The target was ENV51_05230, a putative regulatory protein from bacteria, possibly just one domain of it.

Target sequence: MSSNNQLINVGFGNIVFASRIVAIAIPNSAPMKRFKEDARESGKLIDVTHGRRTRSIIITDSGHIILSAVQPETISQRIGLEASSL

Its site combined a helical face, some strand residues and several loops, one of them rich in arginine. The binder was an antibody Fv, numbered sequentially along each chain.

Starting design: VH: QVQLQQPGAELVQPGTSVRLSCKASGYTFTSYNMHWVKQRPGQGLEWIGEIYPKDGDTNYNEKFKTKATLTVDKSSSTAYMQLSSLTSEDSAVYYCTRAFDPLDIFDYWGQGTLVTVSA VL: DIQMTQSPASLSASVGETVTITCRASGNIGNELAWYQQKQGKSPQLLVYNANNLLDGVPSRFSGSESGTQYSLKINSLQPEDFGSYYCQHDGLFQNTFGSGTKLELK

Co-folded model of the target and the binder:
């Protein structure tokens, strides 16, 4: 398999295809709060934080937003990308 | 609006157990972890553990794994902590607090329950 | 497990002074650090999250910073309402650890 078919654990055993990830964002901004609410209203919010603090917002090419308790740097390392300082 | 209601005090005898309650209102109880924190008089804060009310999943500070048991009653939106085999070291204020959510930026604490273990 | 070493344990200062309280983590915790204020007889209140993000409604004289594994809370131009106890907290995914606290007293 190529690395584009890689499966990435985004917390608590929840898995996403690495090739479907468009961006990994931090949750601290008003635009991200708006994106979260829009996704919730349209049924495209996937909350896999298990009730813990959101550390990453994962934007997929289907327009789904995944909330993860895993740090963005950790997710980036799992897909073989080095994150510059966040 | 968001409230965590705790009884003010419990007077208990050594060697017994006590169950502390924390009744939540003003938010979706099952969506946020509930945490418990100990504070002895004039001392600092100690994290005891957390529980995810949706499925009852717990995570404990190792120091408290045999002392504290966390449970929830989803139907009454109430979190519980049982303290077993009480000693004078357990005399403290015990807080419940809702897990921080940076997207909503809330910090909610109960007023604390003072547990006094009388000799 | 991550340990949080907070200093100083107590600090006396006058209104108008600038003070700094520090916490050192025993390992790399990134931005997983919060600061709380606790006034006598009250529940703790969050001031700073993610090491340097000030909670809405907290006065701008408070600021958090990080350098390596050292984290600082700075209070510029102390006001009478700032006296009390301060705690750092590592808010990790599976681990939460409070610092030992700093009691800030009026000189």
């Amino acid at each position: 398999m190529s690395s584009n078919n890689q499966l990435i654990n985004v917390g608590f055993g929840n898995i996403v295809f690495a090739s479907r990830i468009v961006a990994i964002a931090i949750p601290n901004s008003a635009p991200m709060k708006r994106f979260k609410e829009d996704a919730r209203e349209s049924g495209k919010l996937i909350d896999v934080t298990h009730g813990r603090r959101t550390r990453s917002i994962i934007i997929t090419d289907s327009g789904h937003i995944i909330l993860s308790a895993v740090q963005p740097e950790t997710i980036s390392q799992r897909i073989g990308l080095e994150a510059s300082s966040l | 609006q968001v409230q965590l209601q705790q009884p003010g005090a419990e007077l208990v005898q050594p060697g017994t157990s006590v169950r502390l309650s924390c009744k939540a209102s003003g938010y979706t109880f099952t969506s946020y972890n509930m945490h418990w924190v100990k504070q002895r008089p004039g001392q600092g804060l100690e994290w005891i553990g957390e529980i995810y009310p949706k499925d009852g999943d717990t995570n404990y500070n190792e120091k408290f794994k045999t002392k504290a048991t966390l449970t929830v009653d989803k139907s009454s939106s109430t979190a519980y902590m049982q303290l077993s085999s009480l000693t004078s070291e357990d005399s403290a204020v015990y807080y419940c607090t809702r897990a921080f959510d940076p997207l909503d930026i809330f910090d909610y604490w109960g007023q604390g329950t003072l547990v006094t273990v009388s000799a | 497990d991550i340990q949080m070493t907070q200093s100083p344990a107590s600090l006396s200062a006058s209104v108008g002074e600038t003070v700094t309280i520090t916490c050192r983590a025993s390992g790399n915790i990134g931005n997983e650090l919060a600061w709380y204020q606790q006034k006598q007889g009250k529940s703790p209140q969050l001031l700073v999250y993610n090491a340097n993000n000030l909670l809405d409604g907290v006065p701008s004289r408070f600021s958090g910073s990080e350098s390596g594994t050292q984290y600082s809370l700075k209070i510029n131009s102390l006001q009478p309402e700032d006296f009390g106890s301060y705690y750092c907290q590592h808010d990790g995914l599976f681990q939460n650890t409070f610092g030992s606290g700093t009691k800030l007293e009026l000189k």

All structures and binding changes described here were computational predictions, not observations. Each candidate was made from the best design so far, the reference, and compared with it.

## Candidate 1: CDR-L3

In this model, light-chain D91N left the binder far worse at binding. D91 had formed a salt bridge with target R53, plus backbone hydrogen bonds to R53 and R55. The variant could not be placed reliably on the target. Asparagine keeps roughly the shape of aspartate, so the missing charge was the likely cause.

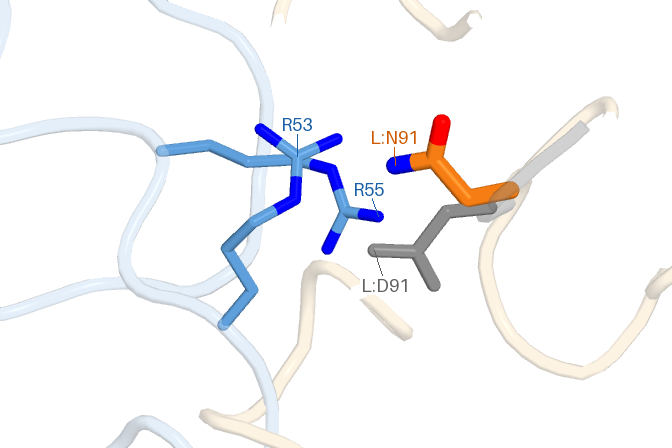
Light-chain D91N laid onto the earlier pose near target R53 and R55, with the old side chain gray, the new one orange and target residues blue. Here and below, any dashes link polar atoms that lie close in one sampled model; the text goes by what most predictions agree on, which may be fewer bonds.

## Candidate 2: all three heavy-chain loops

Heavy-chain S31T+D55N+F100Y seemed to hurt predicted binding badly. S31 and D55 had only grazed target G51 and H50, respectively, while F100 had rested against target R53. No dependable complex emerged, and the old contacts did not explain so large a loss from such conservative substitutions.

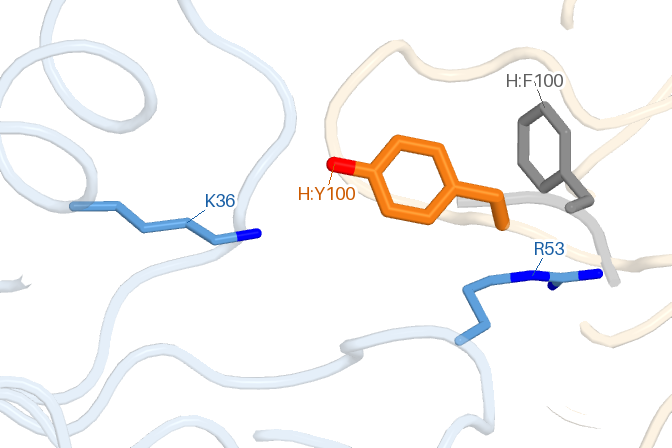
Heavy-chain F100Y with target K36 and R53.

## Candidate 3: CDR-H3 and CDR-L3

With heavy-chain P102D plus light-chain L93R+F94L, computed binding came out much weaker. These positions had packed against target R53, R52 and F12, respectively. Two nonpolar side chains became charged and an aromatic ring disappeared, leaving no credible binding geometry and no way to apportion blame.

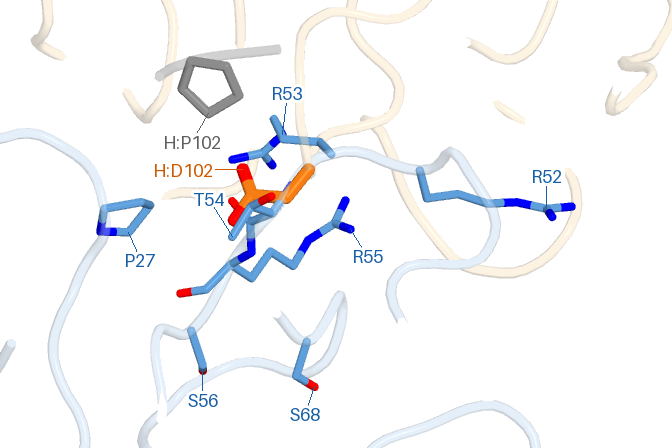
Heavy-chain P102D laid onto the earlier pose, near target P27, R53 and T54.

## Candidate 4: CDR-H3 and CDR-L3

Following heavy-chain F100Y+L103P plus light-chain L93A, the modelled complex showed severely impaired binding. Heavy-chain F100 had lain against target R53 and L103 against target P27 and K36, while light-chain L93 had met target R52. The variant's position was uncertain. Removing both leucines plausibly cost nonpolar packing, and proline may also have distorted the loop.

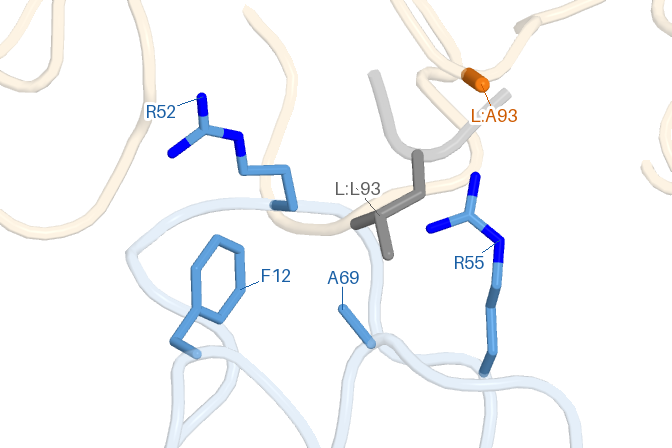
Light-chain L93A laid onto the earlier pose, near target F12, R52 and A69.

## Candidate 5: CDR-H2

Heavy-chain Y52N appeared to leave the binder far poorer at binding in the model. The tyrosine had covered target H50 and G51, and without it no trustworthy pose was found. A glycine exposes backbone that a flat ring can lie against, and asparagine was probably too small and polar to do that job.

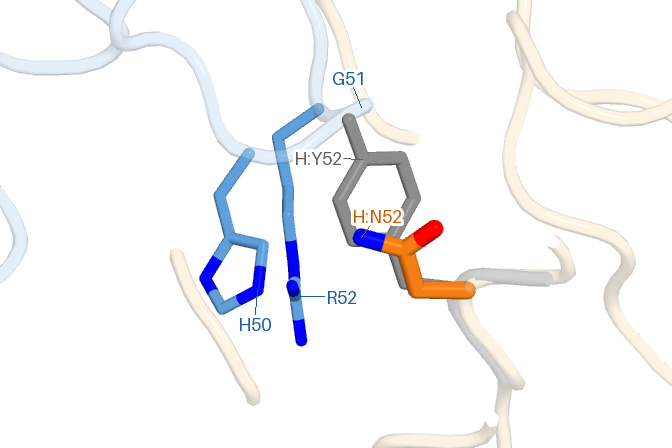
Heavy-chain Y52N laid onto the earlier pose, near target H50, G51 and R52.

## Candidate 6: CDR-L3

Light-chain L93R, this time alone, was predicted to hurt binding greatly. Leucine had packed against target R52, whereas the arginine variant had no reliable placement. Trading a compact nonpolar side chain for a long cation beside target arginines probably both spoiled the fit and added repulsion.

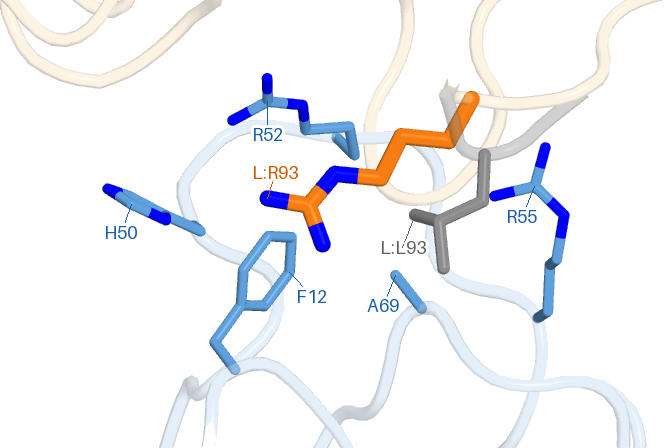
Light-chain L93R laid onto the earlier pose, near target F12, R52 and R55.

## Candidate 7: CDR-L3

With light-chain G92E, predicted binding fell far below the reference. G92 had only brushed target R55. A glutamate might have paired with that arginine, but no convincing complex formed. The loop may have needed glycine's small size or backbone freedom there.

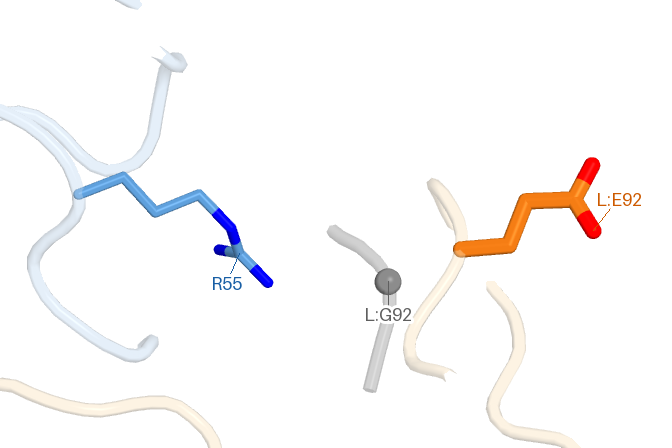
Light-chain G92E laid onto the earlier pose beside target R55.

## Candidate 8: CDR-H2, CDR-L2 and CDR-L3

Following heavy-chain D55N plus light-chain N50L+N96T, the complex showed improved computed binding, and this became the reference. Light-chain position 50 traded its hydrogen bond to target R53 for a faint touch. Heavy-chain N55 lost the slight contact with target H50, and light-chain position 96 had no lasting contact before or after.

The larger changes lay elsewhere. Heavy-chain D101 gave up its salt bridge with target K36 and hydrogen-bonded to target T54, including its backbone, while heavy-chain L103 also packed on T54. Target R52 lost its salt bridge with heavy-chain D57 and its packing with heavy-chain N33. Better seating of CDR-H3 may have outweighed these losses, though no single substitution could be credited.

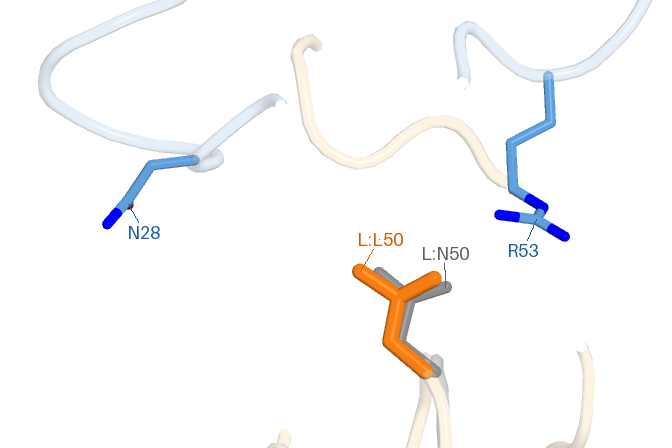
Light-chain N50L with target N28 and R53.

## Candidate 9: CDR-H3

In this model, heavy-chain I105H made the binder better at binding, and it was carried forward. Isoleucine had made no steady contact, but histidine packed against K33 on the target's helical face. Heavy-chain D104 also gained a salt bridge with target K36. A polar ring probably suited the exposed lysine, extending the interface at its edge.

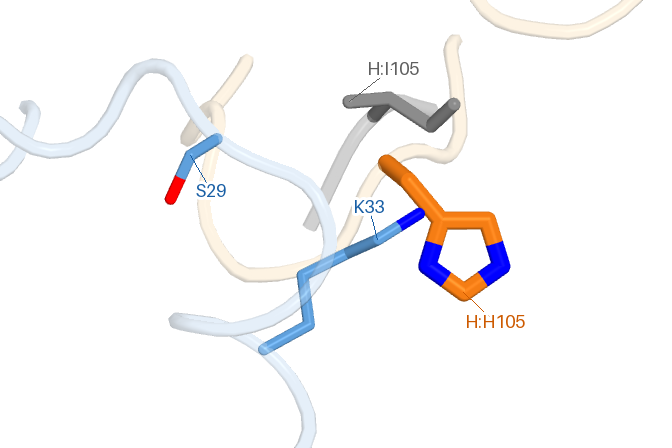
Heavy-chain I105H with target S29 and K33.

## Candidate 10: CDR-H3

Heavy-chain A99F+F100Y+F106K seemed to help predicted binding, and all three joined the reference. Direct contacts did not explain it: position 99 lost its light touch on target G51, position 100 still only grazed target R53, and position 106 stayed out of contact. Light-chain E32 gained a salt bridge with target R53, while the bridge from heavy-chain D104 to target K36 and a backbone hydrogen bond from light-chain G92 to target R55 disappeared.

An indirect effect on loop shape was plausible. Heavy-chain D55N and F100Y, both part of candidate 2, were evidently tolerated in this background.

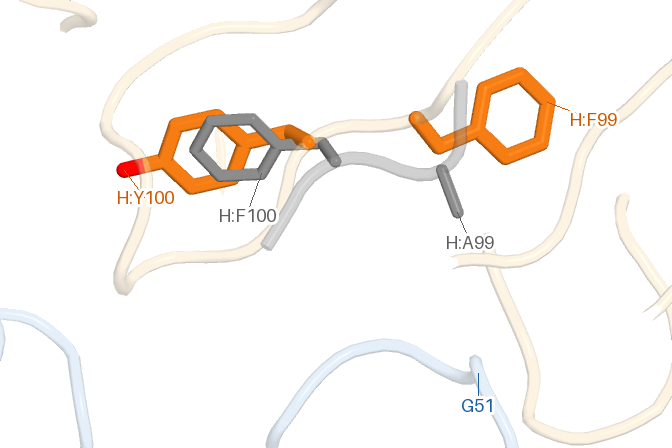
Heavy-chain F100Y and A99F with target G51.

## Candidate 11: CDR-H1, CDR-H3 and CDR-L3

With heavy-chain Y32H+P102E plus light-chain F94L, modelled binding came out far weaker than for the reference. Heavy-chain position 32 lost its hydrogen bond to target K36 and merely grazed target G51. Heavy-chain E102 still packed on target P27 but no longer on R53, and light-chain L94 lost faint contacts with target F12 and R52. Heavy-chain L103 also slipped off target I57, suggesting that CDR-H3 sat less snugly.

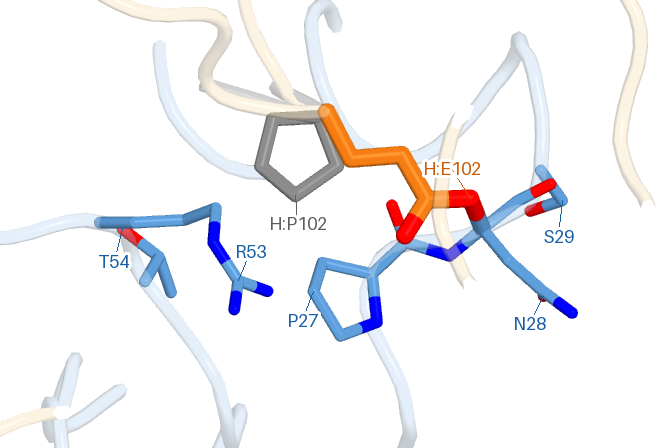
Heavy-chain P102E near target P27, N28 and R53.

## Candidate 12: CDR-H3 and CDR-L2

Following heavy-chain L103E+D104G plus light-chain N53Y, computed binding was severely impaired. Heavy-chain L103 had nestled among target P27, M32, K36, T54, I57 and L67. Glutamate instead formed salt bridges with target K36 and R40, close to the like charge of target E37. Heavy-chain G104 lost a slight touch on target K33, and light-chain position 53 remained out of contact. The new ion pairs were probably poor compensation for vacating a largely hydrophobic pocket.

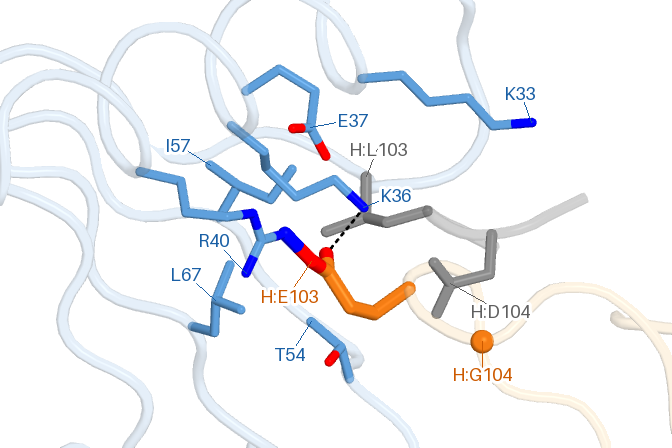
Heavy-chain L103E and D104G near target K36, E37, R40, I57 and L67.

## Candidate 13: CDR-H1, CDR-H2 and CDR-H3

Heavy-chain N33D+Y52F+L103I left the binder much worse at binding in the model. D33 kept the backbone hydrogen bond to target G51 and added packing and a salt bridge with target R52, while F52 still covered target H50 and G51. I103 gained target K33 but lost P27 and I57. Isoleucine's earlier branch may have fitted the pocket badly, although the buried cost of a new charge or the missing tyrosine hydroxyl could also have mattered.

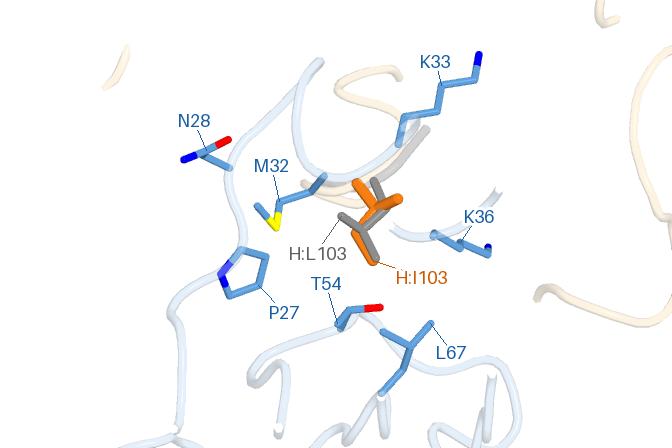
Heavy-chain L103I near target P27, M32, K33 and L67.

## Candidate 14: CDR-H3 and CDR-L2

Heavy-chain P102D+L103P plus light-chain L50N was predicted to hurt binding heavily. Heavy-chain D102 exchanged packing on target P27 and R53 for a salt bridge with target K36, and P103 left the pocket for target K33. Light-chain N50 regained its hydrogen bond to target R53, and heavy-chain Y100 added one. However, heavy-chain D101 lost a hydrogen bond to target T54, and light-chain E32 its bridge to R53. Shifting the proline along the loop probably unseated it.

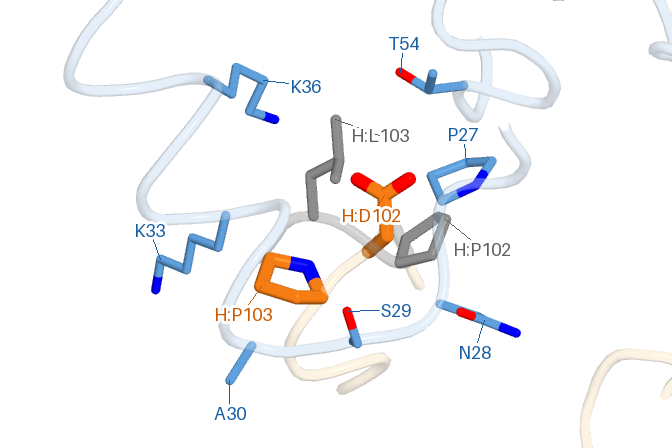
Heavy-chain L103P and P102D near target P27, K33, K36 and T54.

## Candidate 15: CDR-L3

With light-chain Q95R, predicted binding came out about equal to the reference, which was retained. Neither side chain made lasting target contact, and new packing of heavy-chain P102 on target N28 brought no evident benefit. Unlike at light-chain position 93, arginine was tolerated, presumably because it stayed clear of the basic surface.

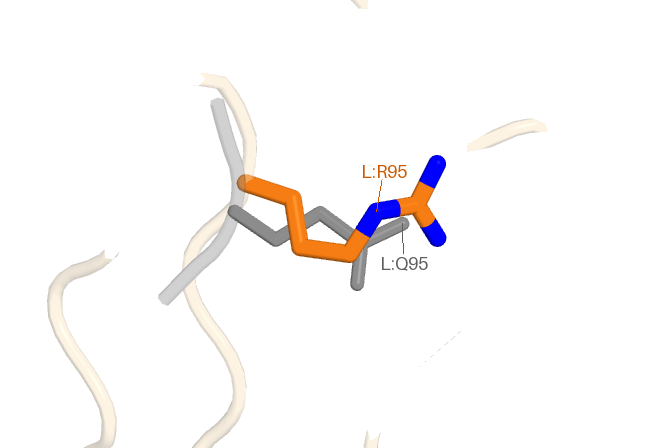
Light-chain Q95R, with no target residue close enough to be drawn.

## Candidate 16: CDR-H2, CDR-H3 and CDR-L3

Following heavy-chain N59W+P102Q plus light-chain L93D, the modelled complex bound far more weakly. Heavy-chain position 59 went from grazing target R52 to packing on H50, Q102 kept proline's contacts with target P27 and R53, and D104 gained a salt bridge with target K33. Light-chain D93 paired with target R55 but lost leucine's packing and backbone hydrogen bond to R52. That loss, or the loss of proline's rigidity, may have outweighed the gains.

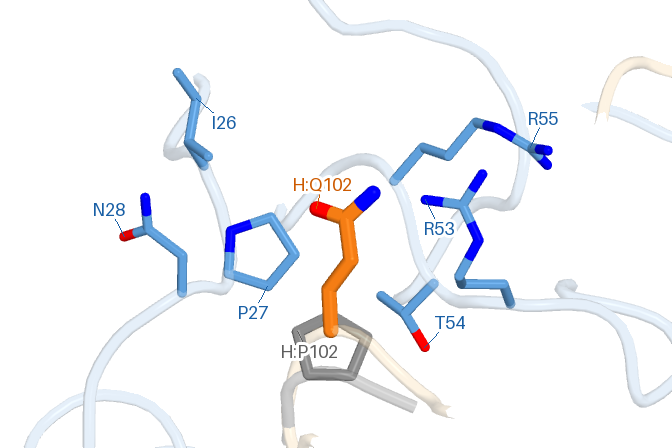
Heavy-chain P102Q near target P27, N28 and R53.

## Candidate 17: CDR-H3 and CDR-L3

In this model, heavy-chain D101S+P102S plus light-chain L93F left binding far worse. The original residues had hydrogen-bonded to target T54, packed on target P27 and R53, and held target R52, respectively. The variant could not be positioned with confidence. Serines may have loosened CDR-H3 and phenylalanine may have been too bulky, but the effects were inseparable.

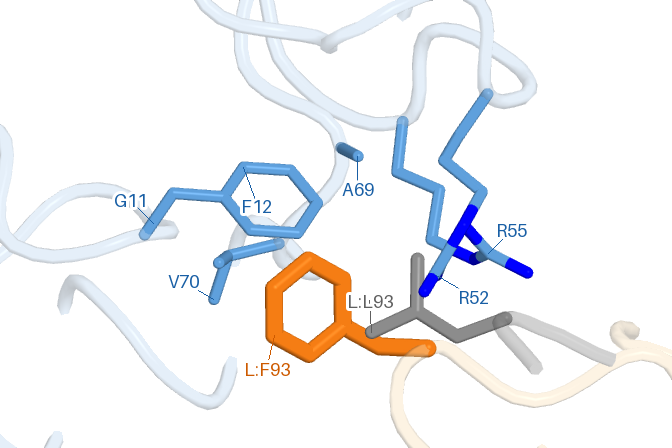
Light-chain L93F near target F12, R52 and A69.

## Candidate 18: CDR-H3 and CDR-L3

Heavy-chain P102D+L103P plus light-chain G92Y seemed to damage computed binding severely. Heavy-chain D102 and P103 only skimmed the target, abandoning the pocket, and D101 traded its hydrogen bonds to target T54 for packing on R53. Light-chain position 92 grazed target Q71 instead of R55. Light-chain D91 lost its backbone bond to target R53 while gaining a bridge to R55, and heavy-chain Y100 hydrogen-bonded to R53. As in candidate 14, new polar contacts apparently could not replace a seated CDR-H3.

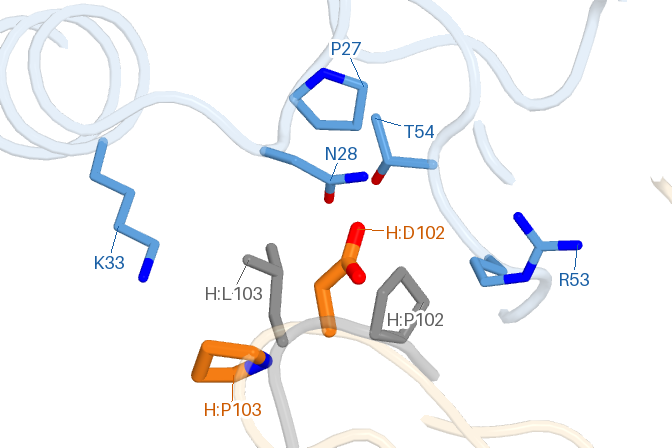
Heavy-chain L103P and P102D near target P27, K33 and T54, with the old binder laid onto the new pose.

## The resulting design

The overall best was candidate 10, carrying heavy-chain D55N+A99F+F100Y+I105H+F106K and light-chain N50L+N96T. It was predicted to bind far better than the starting design, with a moderately confident interface.

Final design: VH: QVQLQQPGAELVQPGTSVRLSCKASGYTFTSYNMHWVKQRPGQGLEWIGEIYPKNGDTNYNEKFKTKATLTVDKSSSTAYMQLSSLTSEDSAVYYCTRFYDPLDHKDYWGQGTLVTVSA VL: DIQMTQSPASLSASVGETVTITCRASGNIGNELAWYQQKQGKSPQLLVYLANNLLDGVPSRFSGSESGTQYSLKINSLQPEDFGSYYCQHDGLFQTTFGSGTKLELK

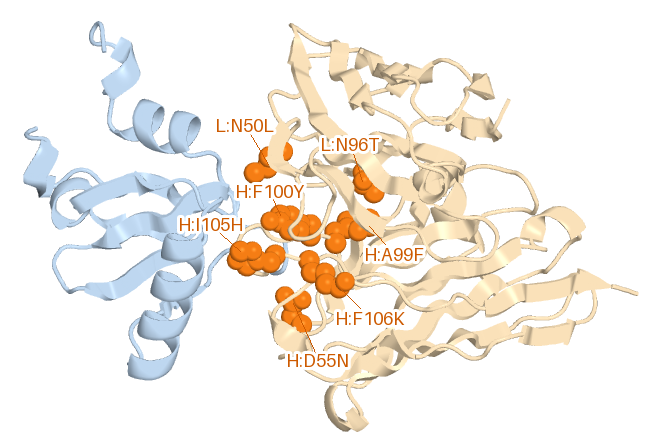
The whole final complex, with the target pale blue, the binder pale orange and side chains differing from the start as orange spheres.

The predictions favored acidic residues facing target R53 and R55, supplied by light-chain D91 and E32, with leucine at light-chain 93 against target R52 and glycine at light-chain 92. Target H50 and G51 were best met by an aromatic ring at heavy-chain 52, beside the backbone hydrogen bond from heavy-chain N33. Histidine at heavy-chain 105 suited target K33, and heavy-chain Y32 hydrogen-bonded to target K36.

In CDR-H3, the favored arrangement had heavy-chain D101 bonding to target T54, P102 against target P27 and R53, and L103 in the pocket lined by target M32, I57 and L67. These three were only replaced in combinations, so their individual importance remained an inference. The predictions argued against neutralizing light-chain D91, placing a cation beside the target's arginines, disturbing the heavy-chain proline and leucine, or trading close nonpolar packing for extra salt bridges, however basic the site looked.